The target was F-box/WD repeat-containing protein 7 from Brachionus plicatilis.

Target sequence: MEFKQLRIGSRDLTIKIWNLNNSECINTLKGHTDSVYCLQLIDKNTLASGSRDLTIKIWNLNNSECINTLKGHTDSVYCLQLIEKNTLASGSYDHSIKIWKI

Starting nanobody, numbered sequentially rather than by an antibody scheme: QVQLVESGGGLVQPGGSLRLSCAASGSSFIFLEMGWYRQAPGEQRESVASMYVQGIANYADSVKGRFTISRDNAKNTVALQMNSLKPEDTAVYYCHALYGGRRGEYDYWGQGTQVTVSS

The two are predicted to dock like this:
């Protein structure tokens, strides 16, 4: 099964993961309380999401559970980047870049 | 301030394709959610597609599988590839940019470009 496309609807608080070979939604990730602006695959089974709710959530894609919530930003998180295997950078409208060990 | 200029509209037969482009000028393109709205005569303006800097795209249900939004952050442009066009896609299409910070959400609109799918 290929993990392929992540879709976020306008004002949708969920993250949907699709199998592009058969167009089926294989996961729905719920937990953010405002729009999701960015996603970053950390590894085959782990996804990070950044949101207007000021948080970054780390998801286990095997069971669709939020395994961590990274707090500290004081405005929307608009960008995530994996710098190296266990290090995530986040950009926010609070004018800061934060580095997270994950 | 951001200025948005659309191009690529026109007349096309049903089943045809068009590619709309929007050039953004001004500061901070990478901080903006870029998107497309449309308005048919007598109707409310509706969202068609939008995209954040990391390539997360959102689509209206009516255009899924037919339209593709893309952005080029080096050129400060966003495009809408419209395939399999139908008469109901006839509308003025507007480029839209949104700064989505919680302390100062604001948006910008282009002047619009007409798309007409002949009936």
């Amino acid at each position: 099964m290929e993990f392929k496309q992540l879709r976020i609807g306008s004002r949708d608080l969920t993250i949907k993961i699709w199998n592009l070979n058969n167009s089926e939604c294989i996961n729905t990730l719920k937990g953010h309380t405002d729009s999701v602006y960015c996603l970053q695959l950390i590894d085959k089974n782990t996804l990070a999401s950044g949101s207007r709710d000021l948080t970054i959530k780390i998801w286990n894609l095997n069971n669709s559970e939020c395994i961590n919530t990274l707090k500290g930003h004081t405005d929307s998180v608009y960008c995530l980047q994996l710098i190296e295997k266990n290090t995530l950078a986040s950009g926010s409208y609070d004018h800061s870049i934060k580095i997270w060990k994950i | 301030q951001v200025q948005l200029v659309e191009s690529g509209g026109g007349l096309v037969q049903p089943g045809g394709s068009l590619r709309l482009s929007c050039a953004a000028s001004g500061s901070s393109f990478i901080f903006l959610e870029m998107g497309w709205y449309r308005q048919a005569p007598g109707e409310q303006r509706e969202s068609v597609a939008s995209m954040y800097v990391q390539g997360i795209a959102n689509y209206a249900d009516s255009v899924k599988g037919r339209f593709t939004i893309s952005r080029d952050n080096a050129k400060n442009t966003v495009a809408l590839q419209m395939n399999s066009l139908k008469p109901e896609d006839t509308a003025v299409y507007y480029c839209h940019a949104l700064y989505g910070g919680r302390r100062g959400e604001y948006d910008y609109w282009g002047q619009g470009t007409q798309v007409t799918v002949s009936s």

All structures and binding effects described here came from computed predictions, not from measurements.

Carrying I56T/R102E, the binder was predicted to bind worse than the starting design, which remained the template, the best design so far. Binder I56 had packed against target C38 and L39, while R102 had lain against target R52 and L54. The variant could not be placed reliably, so it was unclear whether the loss came from the smaller, polar threonine or the reversed charge.

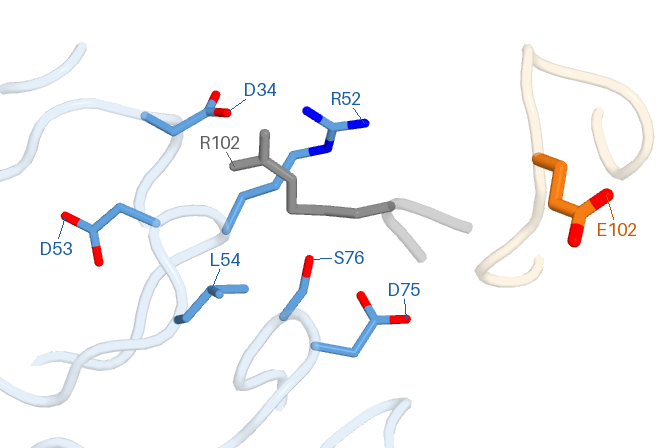
R102E is shown near target R52, L54 and D75, with the variant laid onto the earlier pose, the old side chain gray, the new one orange and target residues blue. Throughout, dashed lines are the polar contacts of just the one model drawn; some don't hold up in repeat predictions, and the text doesn't count them.

Under N58E/E105R, predicted binding to the target was impaired. Binder N58 had hydrogen-bonded to the backbone of target I8, and E105 had formed a salt bridge with target R52. No dependable pose emerged, but arginine at 105 may have turned that attraction into repulsion.

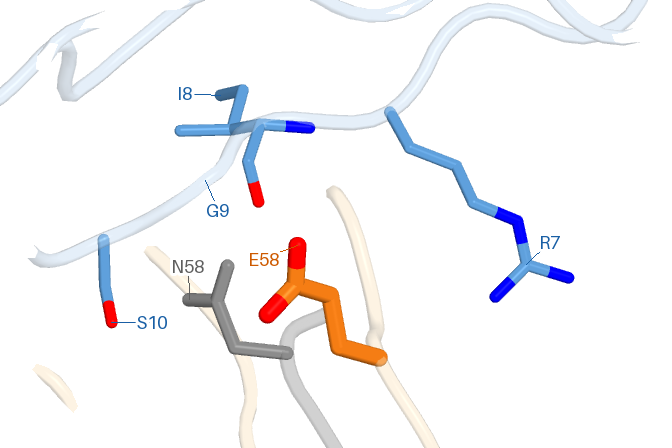
N58E is shown beside target R7, I8, G9 and S10.

Per the model, L32P/N58L greatly boosted affinity, and this variant became the template. In CDR1, L32 had made no consistent contact, whereas P32 packed against target Y37 and Y93. In CDR2, L58 gave up the hydrogen bond to target I8 and only grazed target Q5. The binder also shifted, with I30 taking over from F31 against target Y78 and Y93. Seating a nonpolar ring against tyrosines plausibly helped, although neither mutation was tested alone.

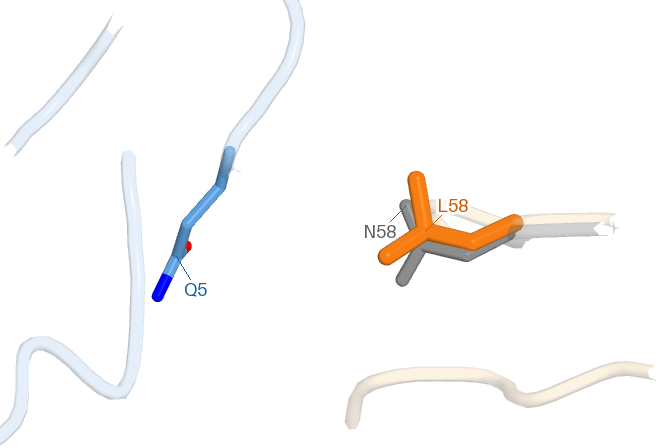
N58L is shown near target Q5, with the old binder laid onto the new pose.

The computed effect of L98W/E105D, judged against the template, was a large reduction in binding. L98 had only brushed target R11 and Y37, but E105 now formed a salt bridge with target R11 and hydrogen bonds with target S35 and Y37. The variant gave no trustworthy pose. Aspartate kept the charge yet may have been too short for these partners, or tryptophan may have been too bulky.

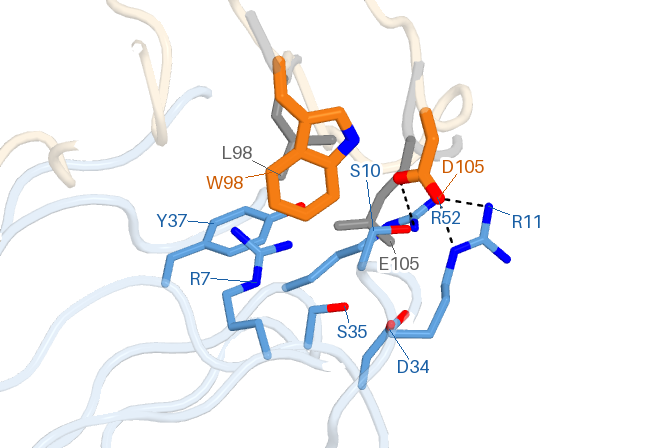
L98W and E105D are shown among target R11, S35, Y37 and R52.

Under G101I/R102Y, predicted affinity went down sharply. Both original CDR3 residues had made backbone hydrogen bonds to target R52, and R102 had also engaged target T74 and D75. The model could not settle on a placement for the variant. Glycine permits backbone shapes that branched isoleucine resists, so a distorted loop was one possible cause, and the loss of arginine another.

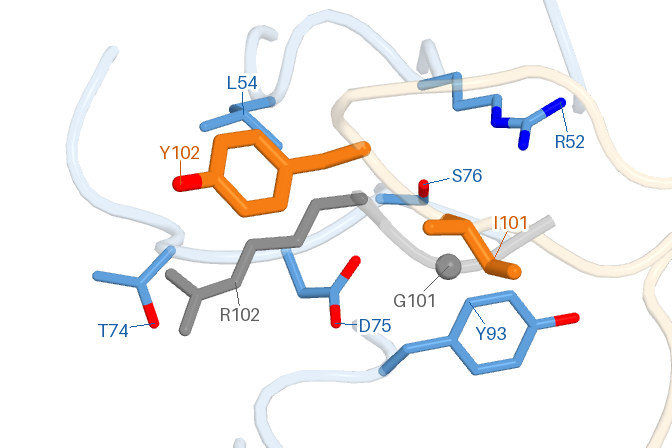
G101I and R102Y are shown near target R52, T74 and D75.

G100L/E105H left the nanobody a much weaker binder in the prediction. The backbone of G100 had hydrogen-bonded to target S76, a close approach that may have left little room for leucine. Histidine also removed the negative charge that had paired with target R11. Without a reliable pose, both explanations remained inferences.

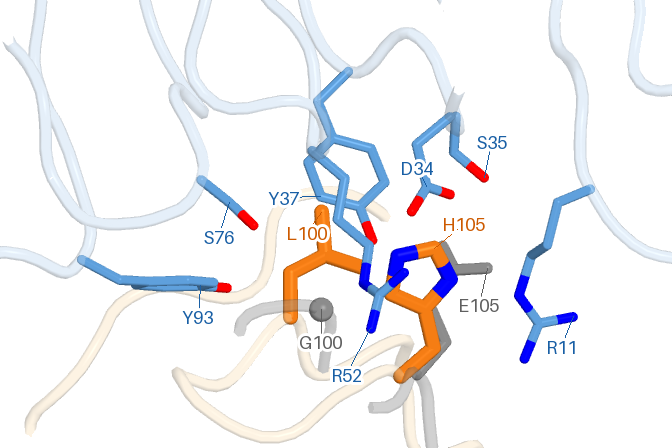
G100L and E105H are shown near target R11, Y37 and S76, with the variant laid onto the earlier pose.

Carrying Y52F/L58N, the binder was expected to bind better than the template, and both mutations were kept. Y52 had rested against target Q5 and Y37; F52 retained the tyrosine contact and packed against target I8 and G9. The restored N58 regained its hydrogen bond to the backbone of target I8. Binder I56 and E33 added packing against target I8 and S10, respectively, suggesting that the pair fitted the binder more closely to this target loop.

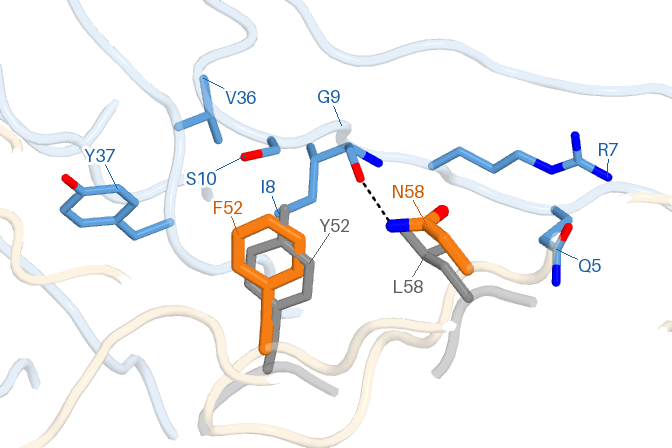
Y52F and L58N are shown with target Q5, I8, G9 and Y37.

With G100L/E105H applied to the new template, modelled binding was severely impaired. Here the backbone of G100 had bonded to target Y37 as well as S76, and E105 had still paired with target R11. Again no credible pose was found, so the revised CDR2 apparently could not compensate for these CDR3 mutations.

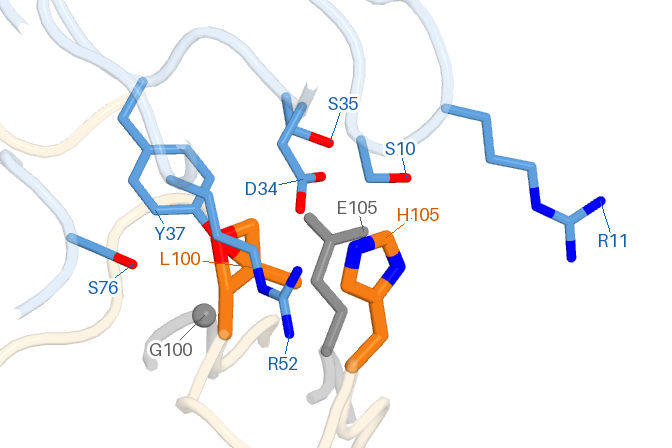
G100L and E105H are shown with target R11, Y37, R52 and S76.

Per the model, I30G/R102K greatly lowered affinity. G30 kept the backbone hydrogen bond to target Y93 but had no side chain to lay against target Y78. K102 gained a salt bridge with target D34, yet lost the hydrogen bonds to target R52 and T74 and sat near the positive charge of that arginine. The binder moved, bringing F29 onto the target while P32 lost target Y93 and F52 lost target Y37. The new contacts apparently did not repay these losses.

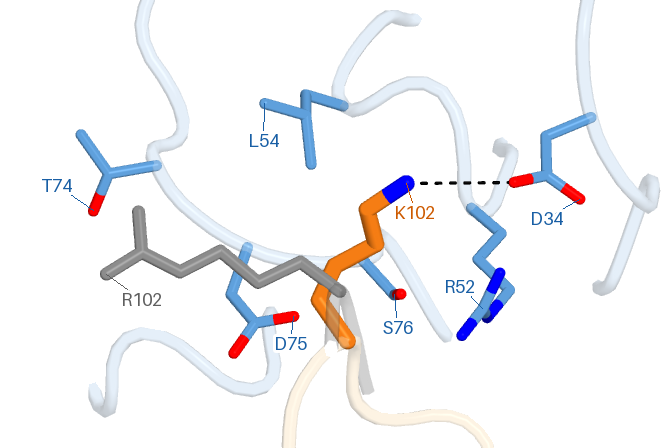
R102K is shown among target D34, R52, L54 and D75.

The predicted effect of P32F/E105H on binding was a large reduction. Neither new residue held a consistent contact, so both the proline's packing against target Y37 and Y93 and the glutamate's polar network disappeared. The pose shifted, with F31 replacing I30 at target Y93. Phenylalanine may have been too large, although E105H had also featured in earlier steep losses.

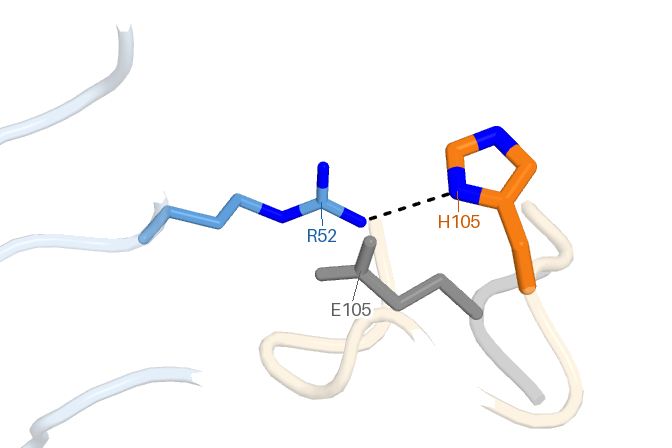
E105H is shown near target R52, with the old binder laid onto the new pose.

Under F52Y/L98I, computed affinity went down. Y52 gained a hydrogen bond to the backbone of target I8 but no longer packed against target G9, while I98, like leucine, made only glancing contact. Elsewhere, E33 and I56 lost their packing against target S10 and I8. This agreed with a preference for phenylalanine at 52, though both comparisons included a second mutation.

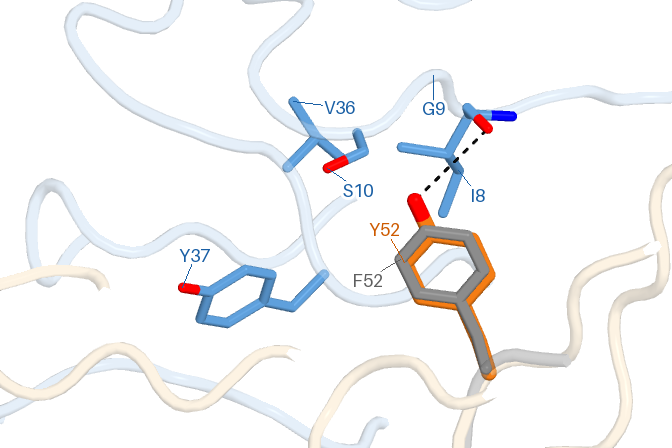
F52Y is shown beside target I8, G9, S10 and Y37.

F31L/Y106R left the nanobody a weaker binder, according to the model. Position 31 only skimmed target Y93 with either side chain. Y106 had hardly reached target R11, whereas R106 formed a salt bridge with target D34 and hydrogen bonds with target S35 and Y37. However, it also brought positive charge close to target R11 and R52, and P32 lost its packing against target Y93. Those costs may have outweighed the new bonds.

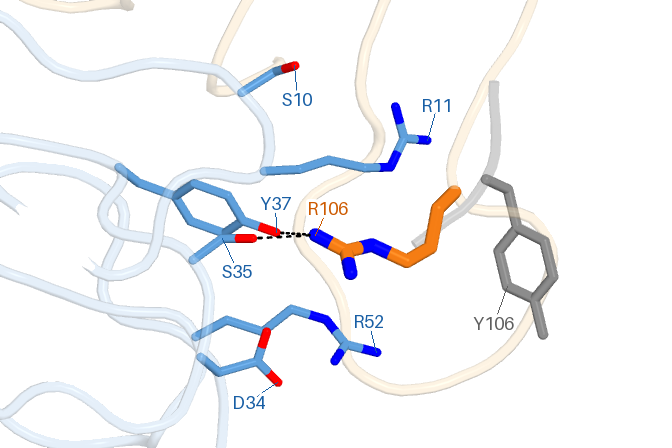
Y106R is shown among target R11, D34, S35, Y37 and R52.

Carrying P32L/G101R, the binder was predicted to bind worse than the template. L32 still packed against target Y37 but exchanged packing against target Y93 for a backbone hydrogen bond. R101 kept the backbone bond to target R52 and added a salt bridge with target D75 and packing against target Y93. These contacts did not readily explain the decline.

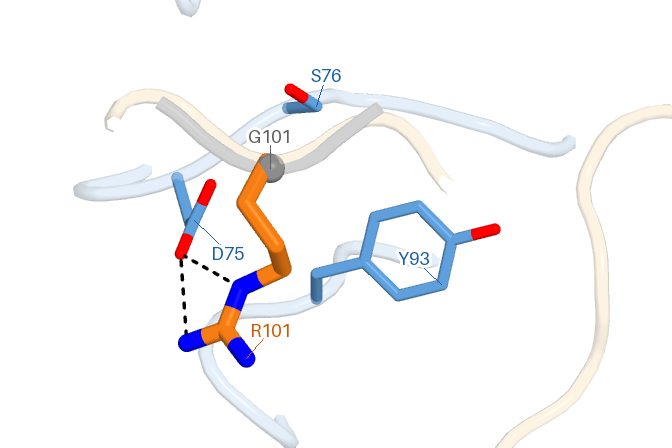
G101R is shown near target D75, S76 and Y93.

Under F31Y/Q54D, predicted binding was strongly impaired. F31 had been marginal at the interface, but Q54 had packed against target C79 and L80 and hydrogen-bonded to the latter's backbone. The variant's placement was uncertain. Aspartate is shorter than glutamine and lacks its hydrogen-bond donor, which made position 54 the likelier, though unproven, cause.

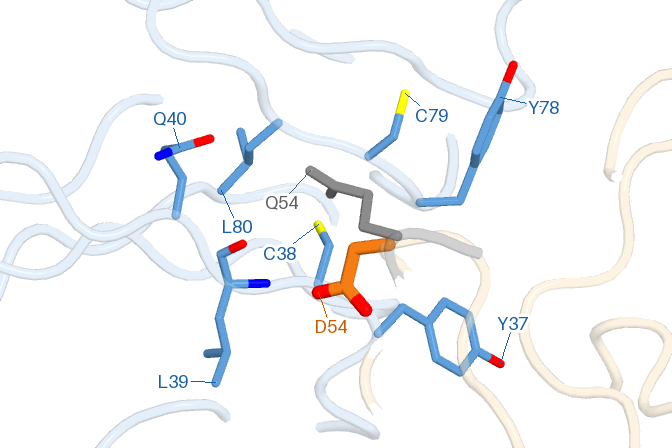
Q54D is shown near target L39, C79 and L80, with the variant laid onto the earlier pose.

Per the model, I30W/I56L probably did not alter affinity much, and the template was retained. W30 reproduced the packing against target Y78 and the backbone bond to target Y93, while L56, like isoleucine, lay against target I8 and L39. Both positions seemed to tolerate another hydrophobic side chain.

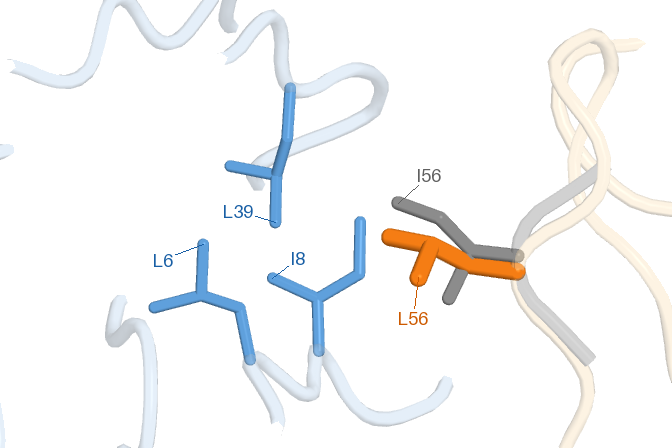
I56L is shown beside target L6, I8 and L39.

The modelled effect of E33N/D107Y on binding was a reduction. E33 had hydrogen-bonded to target S10, whereas N33 found no lasting partner. D107 had formed a salt bridge with target R11, whereas Y107 merely grazed target S10. Binder N58 also lost its bond to target I8. Removing acidic groups near this arginine-bearing loop was plausibly unfavorable.

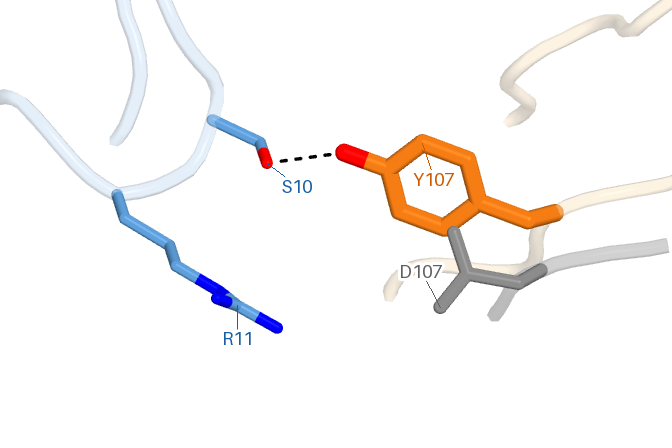
D107Y is shown near target S10 and R11.

Under P32V/G104S, predicted affinity went up, and both mutations were kept. V32 preserved the packing against target Y37 and Y93 and added a backbone hydrogen bond to the latter. Valine is compact like proline but has a backbone NH, which may have allowed both interactions. S104 made no stable contact where glycine had brushed target R52. Elsewhere in CDR3, G100 and R102 gained backbone bonds to target Y93 and S76, respectively, while E105 lost its bond to target S35, so an indirect role for serine remained possible.

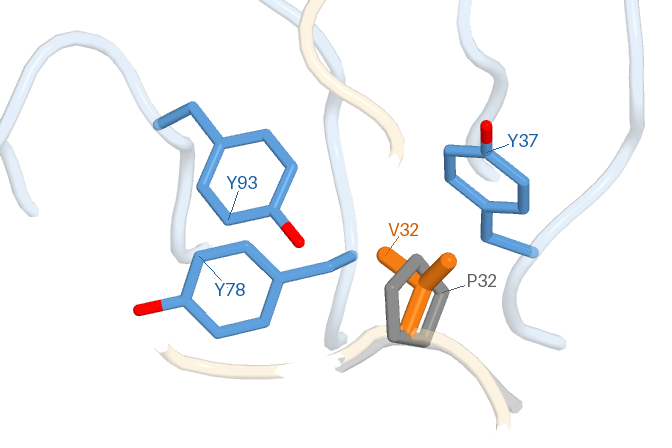
P32V is shown with target Y37, Y78 and Y93.

This variant was the best overall, with far better predicted binding than the starting design, from which it differed by L32V/Y52F/G104S.

Final sequence: QVQLVESGGGLVQPGGSLRLSCAASGSSFIFVEMGWYRQAPGEQRESVASMFVQGIANYADSVKGRFTISRDNAKNTVALQMNSLKPEDTAVYYCHALYGGRRSEYDYWGQGTQVTVSS

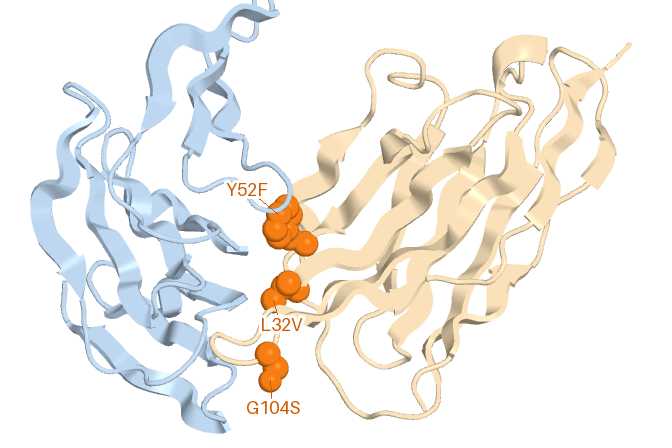
The whole final complex is shown with the target pale blue, the binder pale orange and the side chains that differ from the start as orange spheres.

Taken together, the predictions favored a binder that covered the target's tyrosines with hydrophobic side chains. In the confidently modelled final interface, binder I30 and V53 met target Y78, V32 met target Y37 and Y93, and Y99 also met target Y93. Position 32 did best with a compact residue, valine or proline, and position 52 with phenylalanine against target I8, G9 and Y37. Positions 30 and 56 accepted tryptophan and leucine, respectively.

Around this packing, the favored designs used amides at binder Q54 and N58 to reach the backbone of target L80 and I8. They placed acidic E33 at target S10, E105 at target R11 and R52, and D107 at target R11. They also kept G100, G101 and R102, whose backbone bonded directly to the target.

Because mutations came in pairs, individual preferences remained inferences. With that limit, the predictions argued against enlarging binder G100 or G101, replacing R102, shortening Q54 or E105, removing the acidic groups, or adding positive charge beside target R11 and R52, even where it offered a new salt bridge.